# Fitting a minibinder to a sugar transporter subunit

An exposed β-strand poses a double chemical problem: its polar backbone needs hydrogen-bond partners, while the side chains around it may be oily, polar or charged. A binder has to complement both at once. That was the problem presented by PTS sugar transporter subunit IIA from Lactiplantibacillus plantarum.

The target sequence: MYSLYALLKVVSGISLHPAHADGEIKTLADTKHAVMMTTSDGLELLLHLGLDTVELDGKPFDALIKIGDKVKAGTPLVTMDLEAIRAAGKKATVITVVTNMDKVANIEVNSTENVTAMDTVAKITLS

The starting minibinder, 75 residues long: EIFKLSKELIKFLKKLFKEGKKPYLIIIADDGKSYANVEVEMDKDGNLYVKIESEFDENGKLVKDYDDFYEPINQ

In silico complex, binder last:
């Protein structure tokens, strides 16, 4: 079972985006706005930061990991400079993609009010 | 409402369908608090649609209880 949680922790306009689960970093975009990882059970997760933020040439993003790194749930992956995103006229929308739902038996969606960083928004059970 | 995703992400999603994979999205809005849980589907012509399951506001309160509501994805 994997818990997906709200990714956003904001300190001074910088959001921190941690790993959803234990796994391995498989890809990191050259501009650092997108990271893909796999869990040991083969669940594939893509973290995509912002809309059209590839156009910003990586300036808002700092990667805290490298391709091939083994990470634990909660390990910081990427920071995003919210002021830089918005000053460039882009949205800071964050999209987590489960790319291989055929491996998923069930998703429990959490309807908890007042969601904060690291609060669980969904729980995934593999088949 | 119409979901607007970047062209880059739309291409990635279409590639997943061509590989026989089915994506699921958790979208946290620009406010950092509102979020939606959605399935993505592709019709026979290659057009992408979102099937919205749930949407929560900036206070984590359920805004709408969706029941198989589909919206096209525009670029």
């Amino acid at each position: 079972m994997y818990s997906l949680y709200a990714l956003l922790k904001v300190v001074s306009g910088i959001s921190l985006h941690p790993a959803h689960a234990d796994g391995e970093i498989k890809t990191l975009a050259d501009t650092k706005h997108a990271v893909m990882m796999t869990t040991s059970d083969g669940l594939e997760l893509l973290l995509h930061l912002g809309l059209d933020t590839v156009e910003l040439d990586g300036k808002p993003f700092d990667a805290l990991i490298k391709i091939g790194d083994k990470v634990k749930a909660g390990t910081p992956l990427v920071t995003m400079d919210l002021e830089a995103i918005r000053a460039a006229g882009k949205k800071a929308t964050v999209i987590t993609v489960v790319t291989n739902m055929d491996k998923v038996a069930n998703i429990e969606v959490n309807s908890t009010e007042n969601v904060t960083a690291m609060d669980t928004v969904a729980k995934i059970t593999l088949s | 409402e119409i979901f607007k995703l970047s062209k880059e992400l739309i291409k990635f999603l279409k590639k997943l369908f061509k590989e026989g994979k089915k994506p699921y999205l958790i979208i946290i809005a620009d406010d950092g608090k509102s979020y939606a849980n959605v399935e993505v589907e592709m019709d026979k012509d290659g057009n992408l649609y979102v099937k919205i399951e749930s949407e929560f506001d900036e206070n984590g309160k359920l805004v709408k209880d969706y029941d198989d509501f589909y919206e096209p994805i525009n670029q």

All structures here were modeled, so every effect on binding is a prediction rather than a measurement.

Initially, the binder's first strand paired with the target's backbone at Val94, Thr96 and Val98, while its first helix lay against target residues including His48 and Thr99. Each variant was made from the best design so far and compared with it.

## E8Y+Y24T+G60K

The binder's helical Glu8 hydrogen-bonded to target His33 and His48, its first-strand Tyr24 rested on target Met101 and Ile107, and its loop Gly60 only grazed the surface. Replacing all three was computed to be unfavorable.

Tyr8 still touched His33 but lost the hydrogen bonds, Thr24 no longer reached Ile107, and Lys60 met target Ser111. Either loss could have contributed.

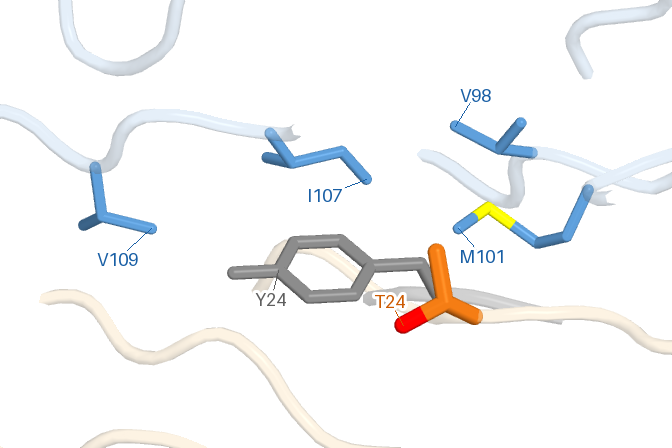
Y24T, with the old side chain in gray, the new one in orange, and target Val98, Met101 and Ile107 in blue. The close-ups each come from a single predicted structure, whose polar contacts are dashed; only those that persist from model to model count as bonds in the text.

## K4T+I27A+I28N

On the binder's first strand, Ile27 contacted target Ile95 and Ile28 contacted target Leu7, while loop residue Lys4 brushed target Leu51. Predicted affinity decreased sharply with these changes.

Asn28 kept the backbone bond to target Val94 but lost Leu7, Ala27 scarcely reached the target, and Thr4 remained peripheral. Backbone pairing apparently could not make up for the missing hydrophobic contact.

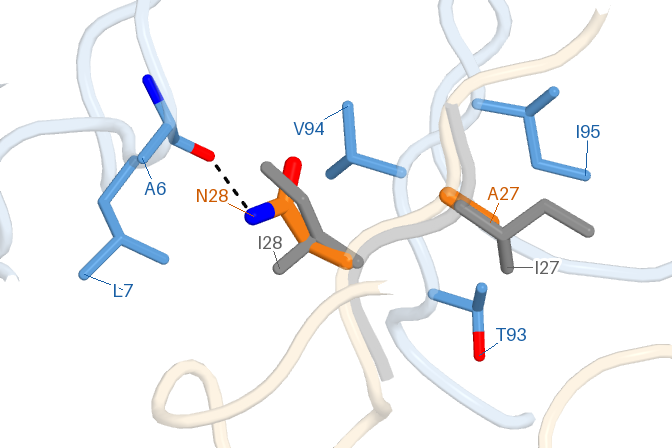
I28N and I27A beside target Leu7, Val94 and Ile95.

## K22L+I26M+G32I

Binder Lys22 made a backbone hydrogen bond to target Met101, Ile26 nestled against target Leu4 and Val121, and Gly32 skimmed target Leu8. This variant came out behind in the prediction.

Yet every replacement added packing against the target: Leu22 with Met101, Met26 with Thr96 and Ile32 with Leu8. The contacts did not explain the decline, though removing a loop glycine may have strained the binder.

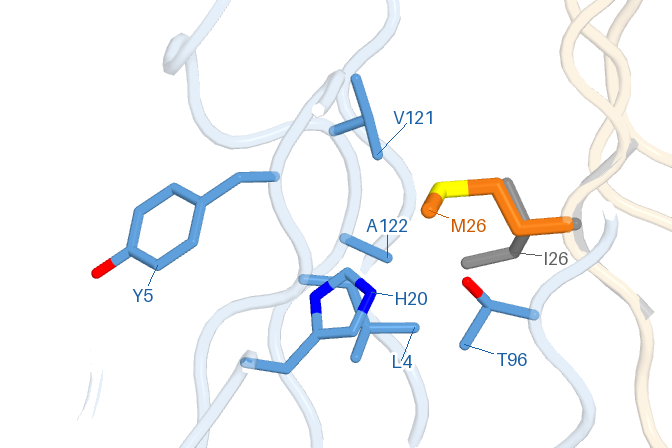
I26M among target Leu4, Thr96 and Val121.

## I26L+F56Y

Here the binder changed at Ile26, against target Leu4 and Val121, and at third-strand Phe56, against target Ser111. Computed binding stayed about level, and the changes were not kept.

Leu26 preserved isoleucine's contacts, as might be expected of an isomer. Tyr56 had no steady partner, a loss perhaps offset by new contacts from binder Leu5 to target Ile95 and binder Tyr35 to target Thr112.

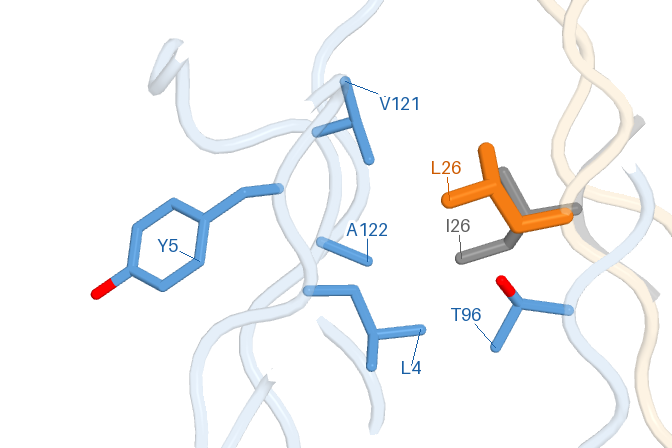
I26L with target Leu4, Thr96 and Val121.

## E1S+Y35I+N47K

Tyr35, on the binder's second strand, hydrogen-bonded to the backbone of target Asn110 and lay against Val115 and Val121. Binder Glu1 and Asn47 had no lasting target contact. Predicted affinity increased, making this the best design so far.

Ile35 gave up the hydrogen bond but kept both valines, and binder Ser6 gained a bond to target Asp52's backbone. Ser1 and Lys47 stayed off the interface. A compact aliphatic side chain may have suited the valines, although no change was tested alone.

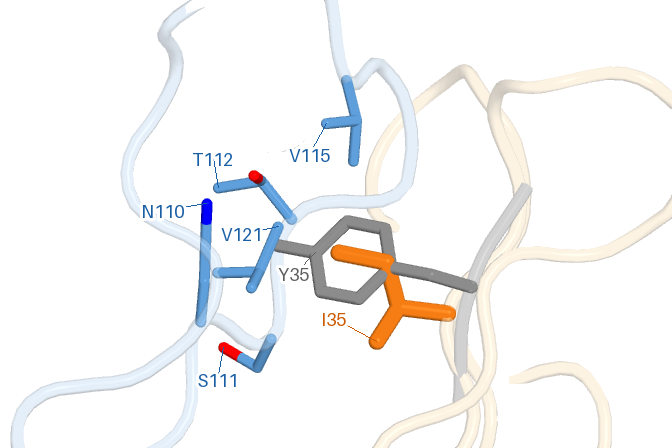
Y35I near target Asn110, Val115 and Val121.

## K21E

This change reversed the charge of binder loop residue Lys21, which formed a salt bridge with target Glu44. The prediction was essentially unchanged, and lysine stayed.

Glu21 instead touched target Asn100, close to the similarly charged Asp102, while the backbone of binder Lys7 gained a bond to target Asp52. The salt bridge was probably worth little, as is common when water competes for the charges.

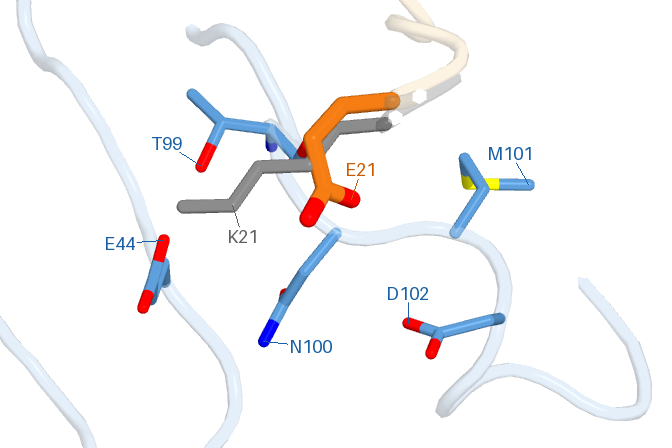
K21E with target Glu44, Asn100 and Asp102.

## L9K+Y24D

The binder's helical Leu9 sat against target His48 and Ile95, and its Tyr24 covered target Met101 and Ile107. Putting charges at both positions was computed to be strongly unfavorable.

The model found no reliable bound arrangement, so new contacts could not be read. A likely cause was the cost of stripping water from charged groups on a largely nonpolar surface.

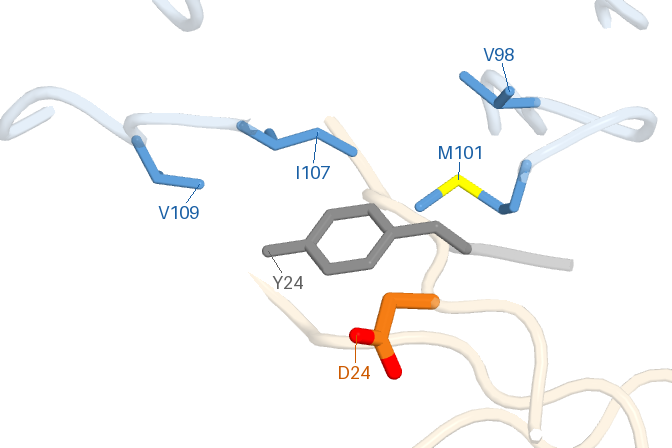
Y24D with target Val98, Met101 and Ile107.

## E8D+N37L

Binder Glu8 bonded to target His33 and His48 and by now touched Val54, while second-strand Asn37 contacted target Val109. The variant came out ahead in the prediction, and both changes were carried forward.

The shorter Asp8 retained those interactions and also packed against His48. Leu37 spanned target Ile107 and Val109, plausibly a better match for them than a polar amide. Elsewhere, binder Lys7 gained a backbone bond to target Asp52, and binder Ile35 lost target Val115. Either change, or both, could have supplied the benefit.

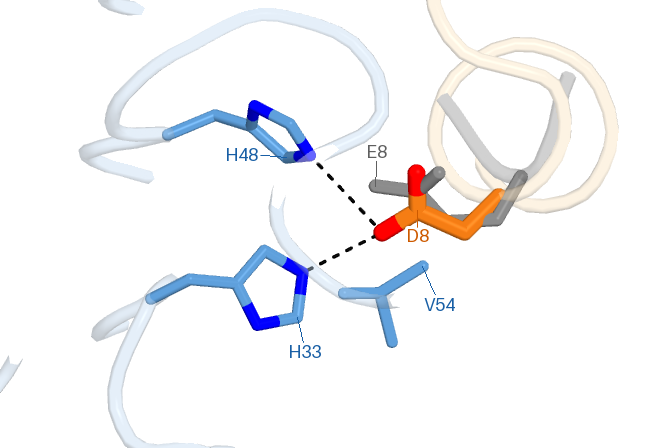
E8D beside target His33, His48 and Val54.

## E39A

Glu39, farther along the binder's second strand, made no consistent contact with the target. With alanine there, computed binding went up, and this variant became the best design so far.

Ala39 made no steady contact either, so the interface offered no explanation. An effect on the binder's charge or fold was possible.

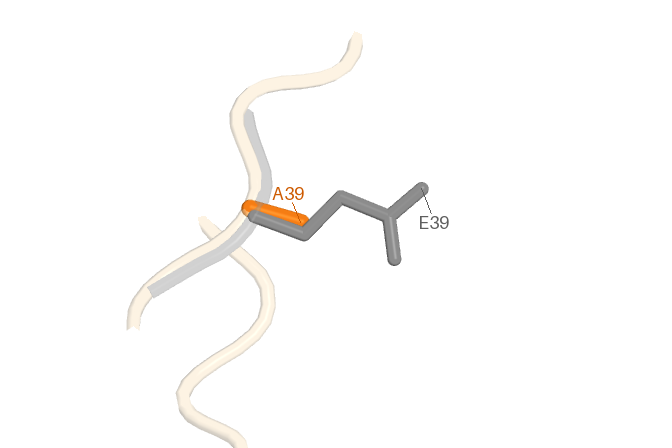
E39A, with no target residue near enough to be drawn.

## Y24V

Binder Tyr24 paired with the backbone of target Val98 and leaned on Met101 and Ile107. Changing it alone to valine was expected to reduce affinity.

Val24 kept the same partners, but the binder lost hydrogen bonds from Lys22 to target Met101 and from Ser6 to target Gly50. The broad ring probably covered this patch more fully, consistent with the setbacks in variants carrying threonine or aspartate here.

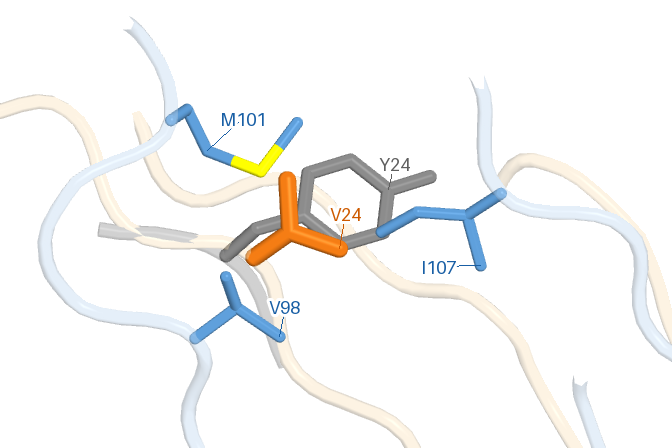
Y24V against target Val98, Met101 and Ile107.

## L25D

Leu25, in the binder's pairing strand, lay against target Ile95 and Val97. When it became aspartate, predicted affinity decreased steeply.

No dependable complex emerged. Those hydrocarbon side chains offered a carboxylate nothing to replace its water, and aspartate's low preference for strands may have added to the penalty.

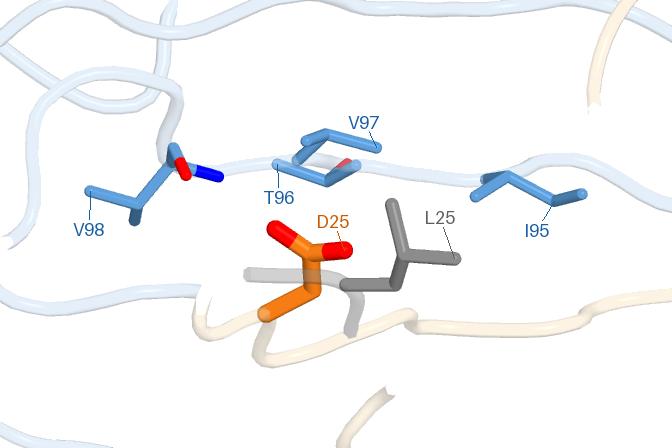
L25D with the target stretch from Ile95 to Val98.

## K22L+D30G

Binder loop residue Asp30 held target Arg86 through a salt bridge and a backbone hydrogen bond, touched Lys91, and bonded to Ala92's backbone. Binder Lys22 both bonded to and rested on target Met101. The variant came out far behind in the prediction.

Leu22 preserved the Met101 contacts, whereas Gly30 merely grazed target Ala92 and Thr93. Loss of the aspartate's polar network was therefore the likelier cause.

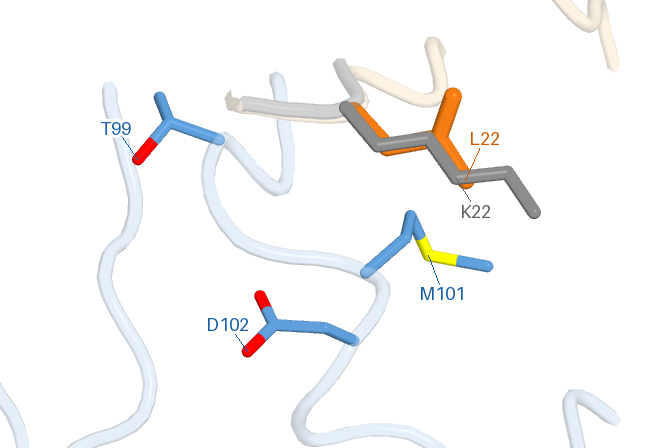
K22L near target Thr99, Met101 and Asp102.

## I26L+E55F+F56Y

At this stage, binder Ile26 touched target Leu4 and Ile107, binder Phe56 touched target Val109, and neighboring Glu55 had no regular partner. The changes were computed to be roughly neutral and were not adopted.

Leu26 traded Ile107 for target Ala122, Tyr56 added target Ser111, and Phe55 remained unengaged. Backbone bonds to target Met101 and Thr112 disappeared, so gains and losses may have canceled.

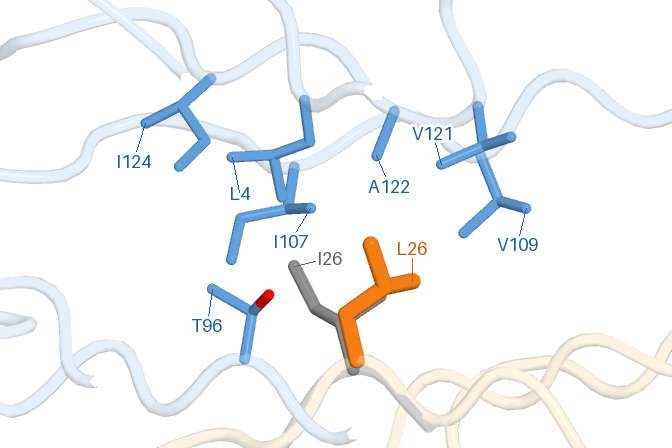
I26L among target Leu4, Ile107 and Ala122.

## L13K

Leu13, in the binder's helix, made only glancing contact with target Val97. Lysine in its place was expected to reduce affinity greatly.

The binder could no longer be placed with confidence. Leucine may have helped hold the helix against the binder's own sheet, where a buried charge would be disruptive. Sparse target contact did not mean that a position was free to change.

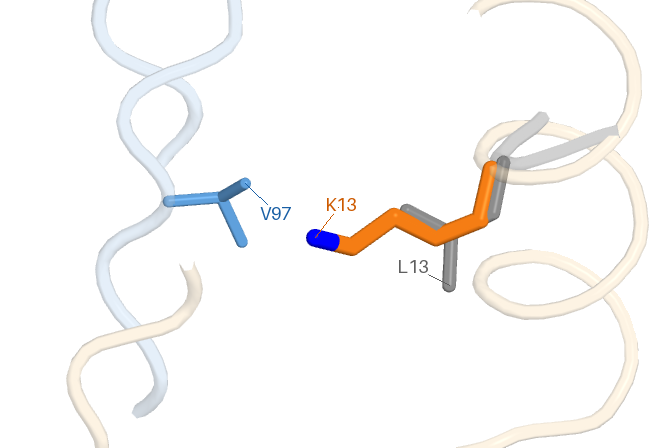
L13K with target Val97.

## L25A+A29V

Binder Leu25 contacted target Ile95 and Val97, while loop residue Ala29 just reached target Thr93. Computed binding went down substantially for this pair.

Ala25 was left with only faint contacts, Val29 gained nothing, and binder Asp30 lost its backbone bond to target Arg86. Together with L25D, this suggested that position 25 needed nonpolar bulk, although Val29 may also have disturbed the loop.

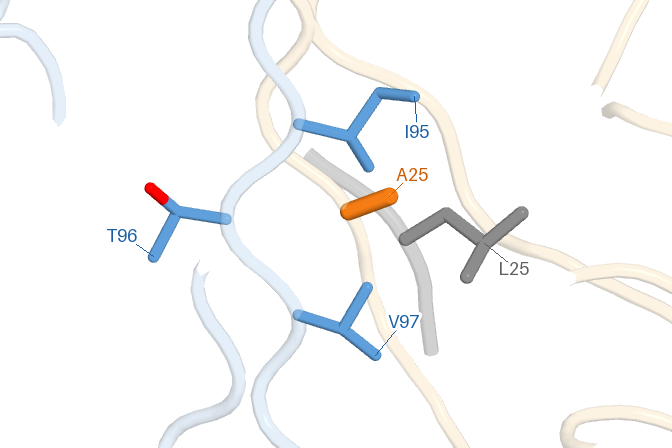
L25A beside target Ile95, Thr96 and Val97.

## L9M+L13R

Both changes fell in the binder's helix, where Leu9 met target His48 and Ile95 and Leu13 brushed target Val97. The combination was computed to be highly unfavorable.

There was no trustworthy binding geometry to inspect. Given L13K, a positive charge at position 13 could have been sufficient, leaving the effect of methionine unknown.

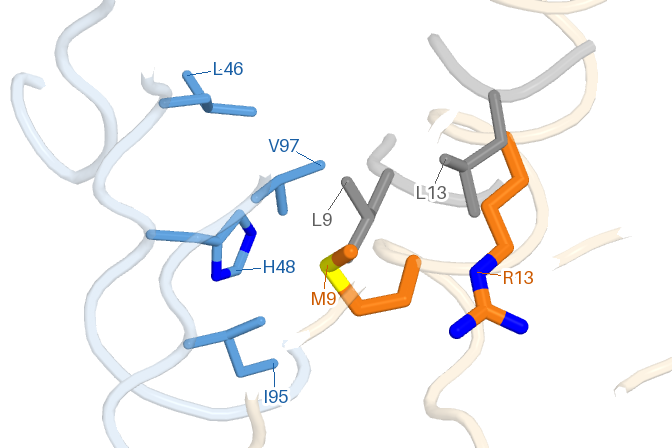
L9M and L13R with target Leu46, His48, Ile95 and Val97.

## L5T+I26N+A29L

Binder Ile26 paired with target Thr96 and packed against Leu4 and Ile107. In the binder's loops, Leu5 lightly touched target Leu51 and Ile95, and Ala29 skimmed target Thr93. Predicted affinity decreased by a wide margin.

The model gave no convincing placement. A polar amide at position 26 was a plausible cause, but both variants that enlarged Ala29 fared badly, and Thr5 could not be excluded.

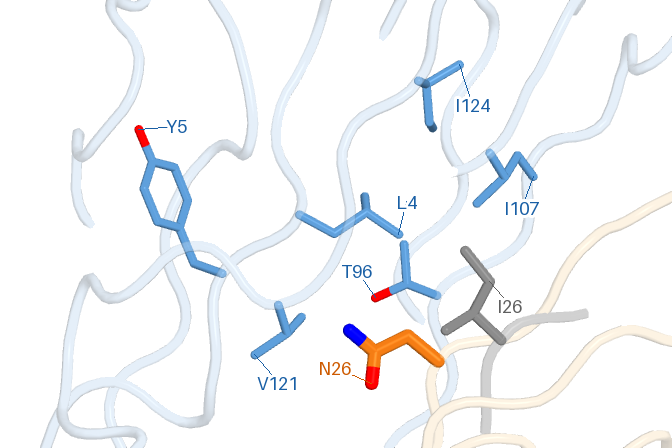
I26N with target Leu4, Thr96 and Ile107.

## K4I

Binder Lys4, in the loop before the helix, hardly reached target Leu51. Isoleucine left computed binding about where it was and was not retained.

Ile4 was just as marginal, though binder Ser6 gained packing against target Asp52. Extra hydrophobicity presumably offered little with so little surface within reach.

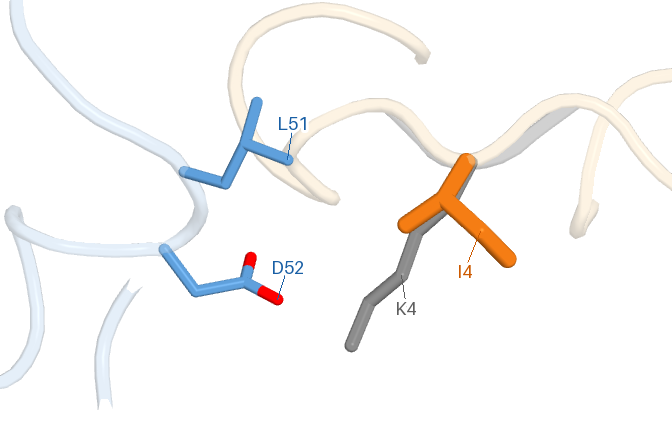
K4I near target Leu51 and Asp52.

## What this target wants from a binder

The best design overall carried E1S+E8D+Y35I+N37L+E39A+N47K. It came out far ahead of the start in the prediction, with a confidently modeled interface.

Its sequence: SIFKLSKDLIKFLKKLFKEGKKPYLIIIADDGKSIALVAVEMDKDGKLYVKIESEFDENGKLVKDYDDFYEPINQ

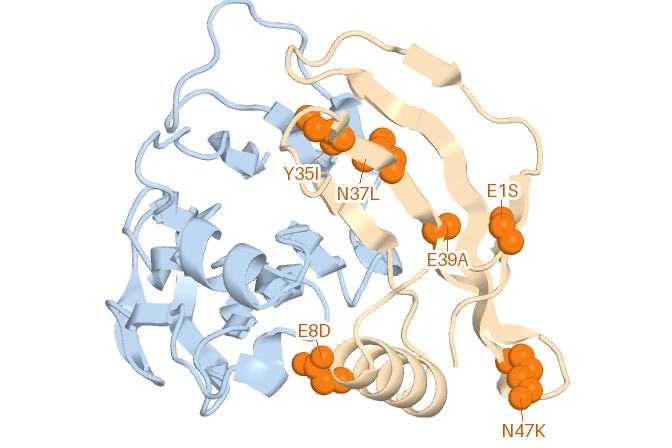
The whole final complex, with the target pale blue, the binder pale orange, and side chains that differ from the start as orange spheres.

The predictions favored a binder strand paired with target Val94, Thr96 and Val98 and lined with substantial hydrophobic side chains. That meant tyrosine at binder position 24, leucine at 25, isoleucine or leucine at 26, and isoleucines at 27 and 28. On the binder's helix, they favored keeping Leu9 and Leu13, while Phe12 and Leu16 also made contact but were never varied. Aliphatic residues at binder positions 35 and 37, facing target Val121, Ile107 and Val109, accompanied predicted gains.

Around this core, the favored design placed binder Asp8 against target His33 and His48 and binder Asp30 against target Arg86, whereas the salt bridge to target Glu44 appeared dispensable. The predictions argued against shrinking the pairing strand's side chains or removing Asp30, and most clearly against putting charge at hydrophobic binder positions such as 13 and 25.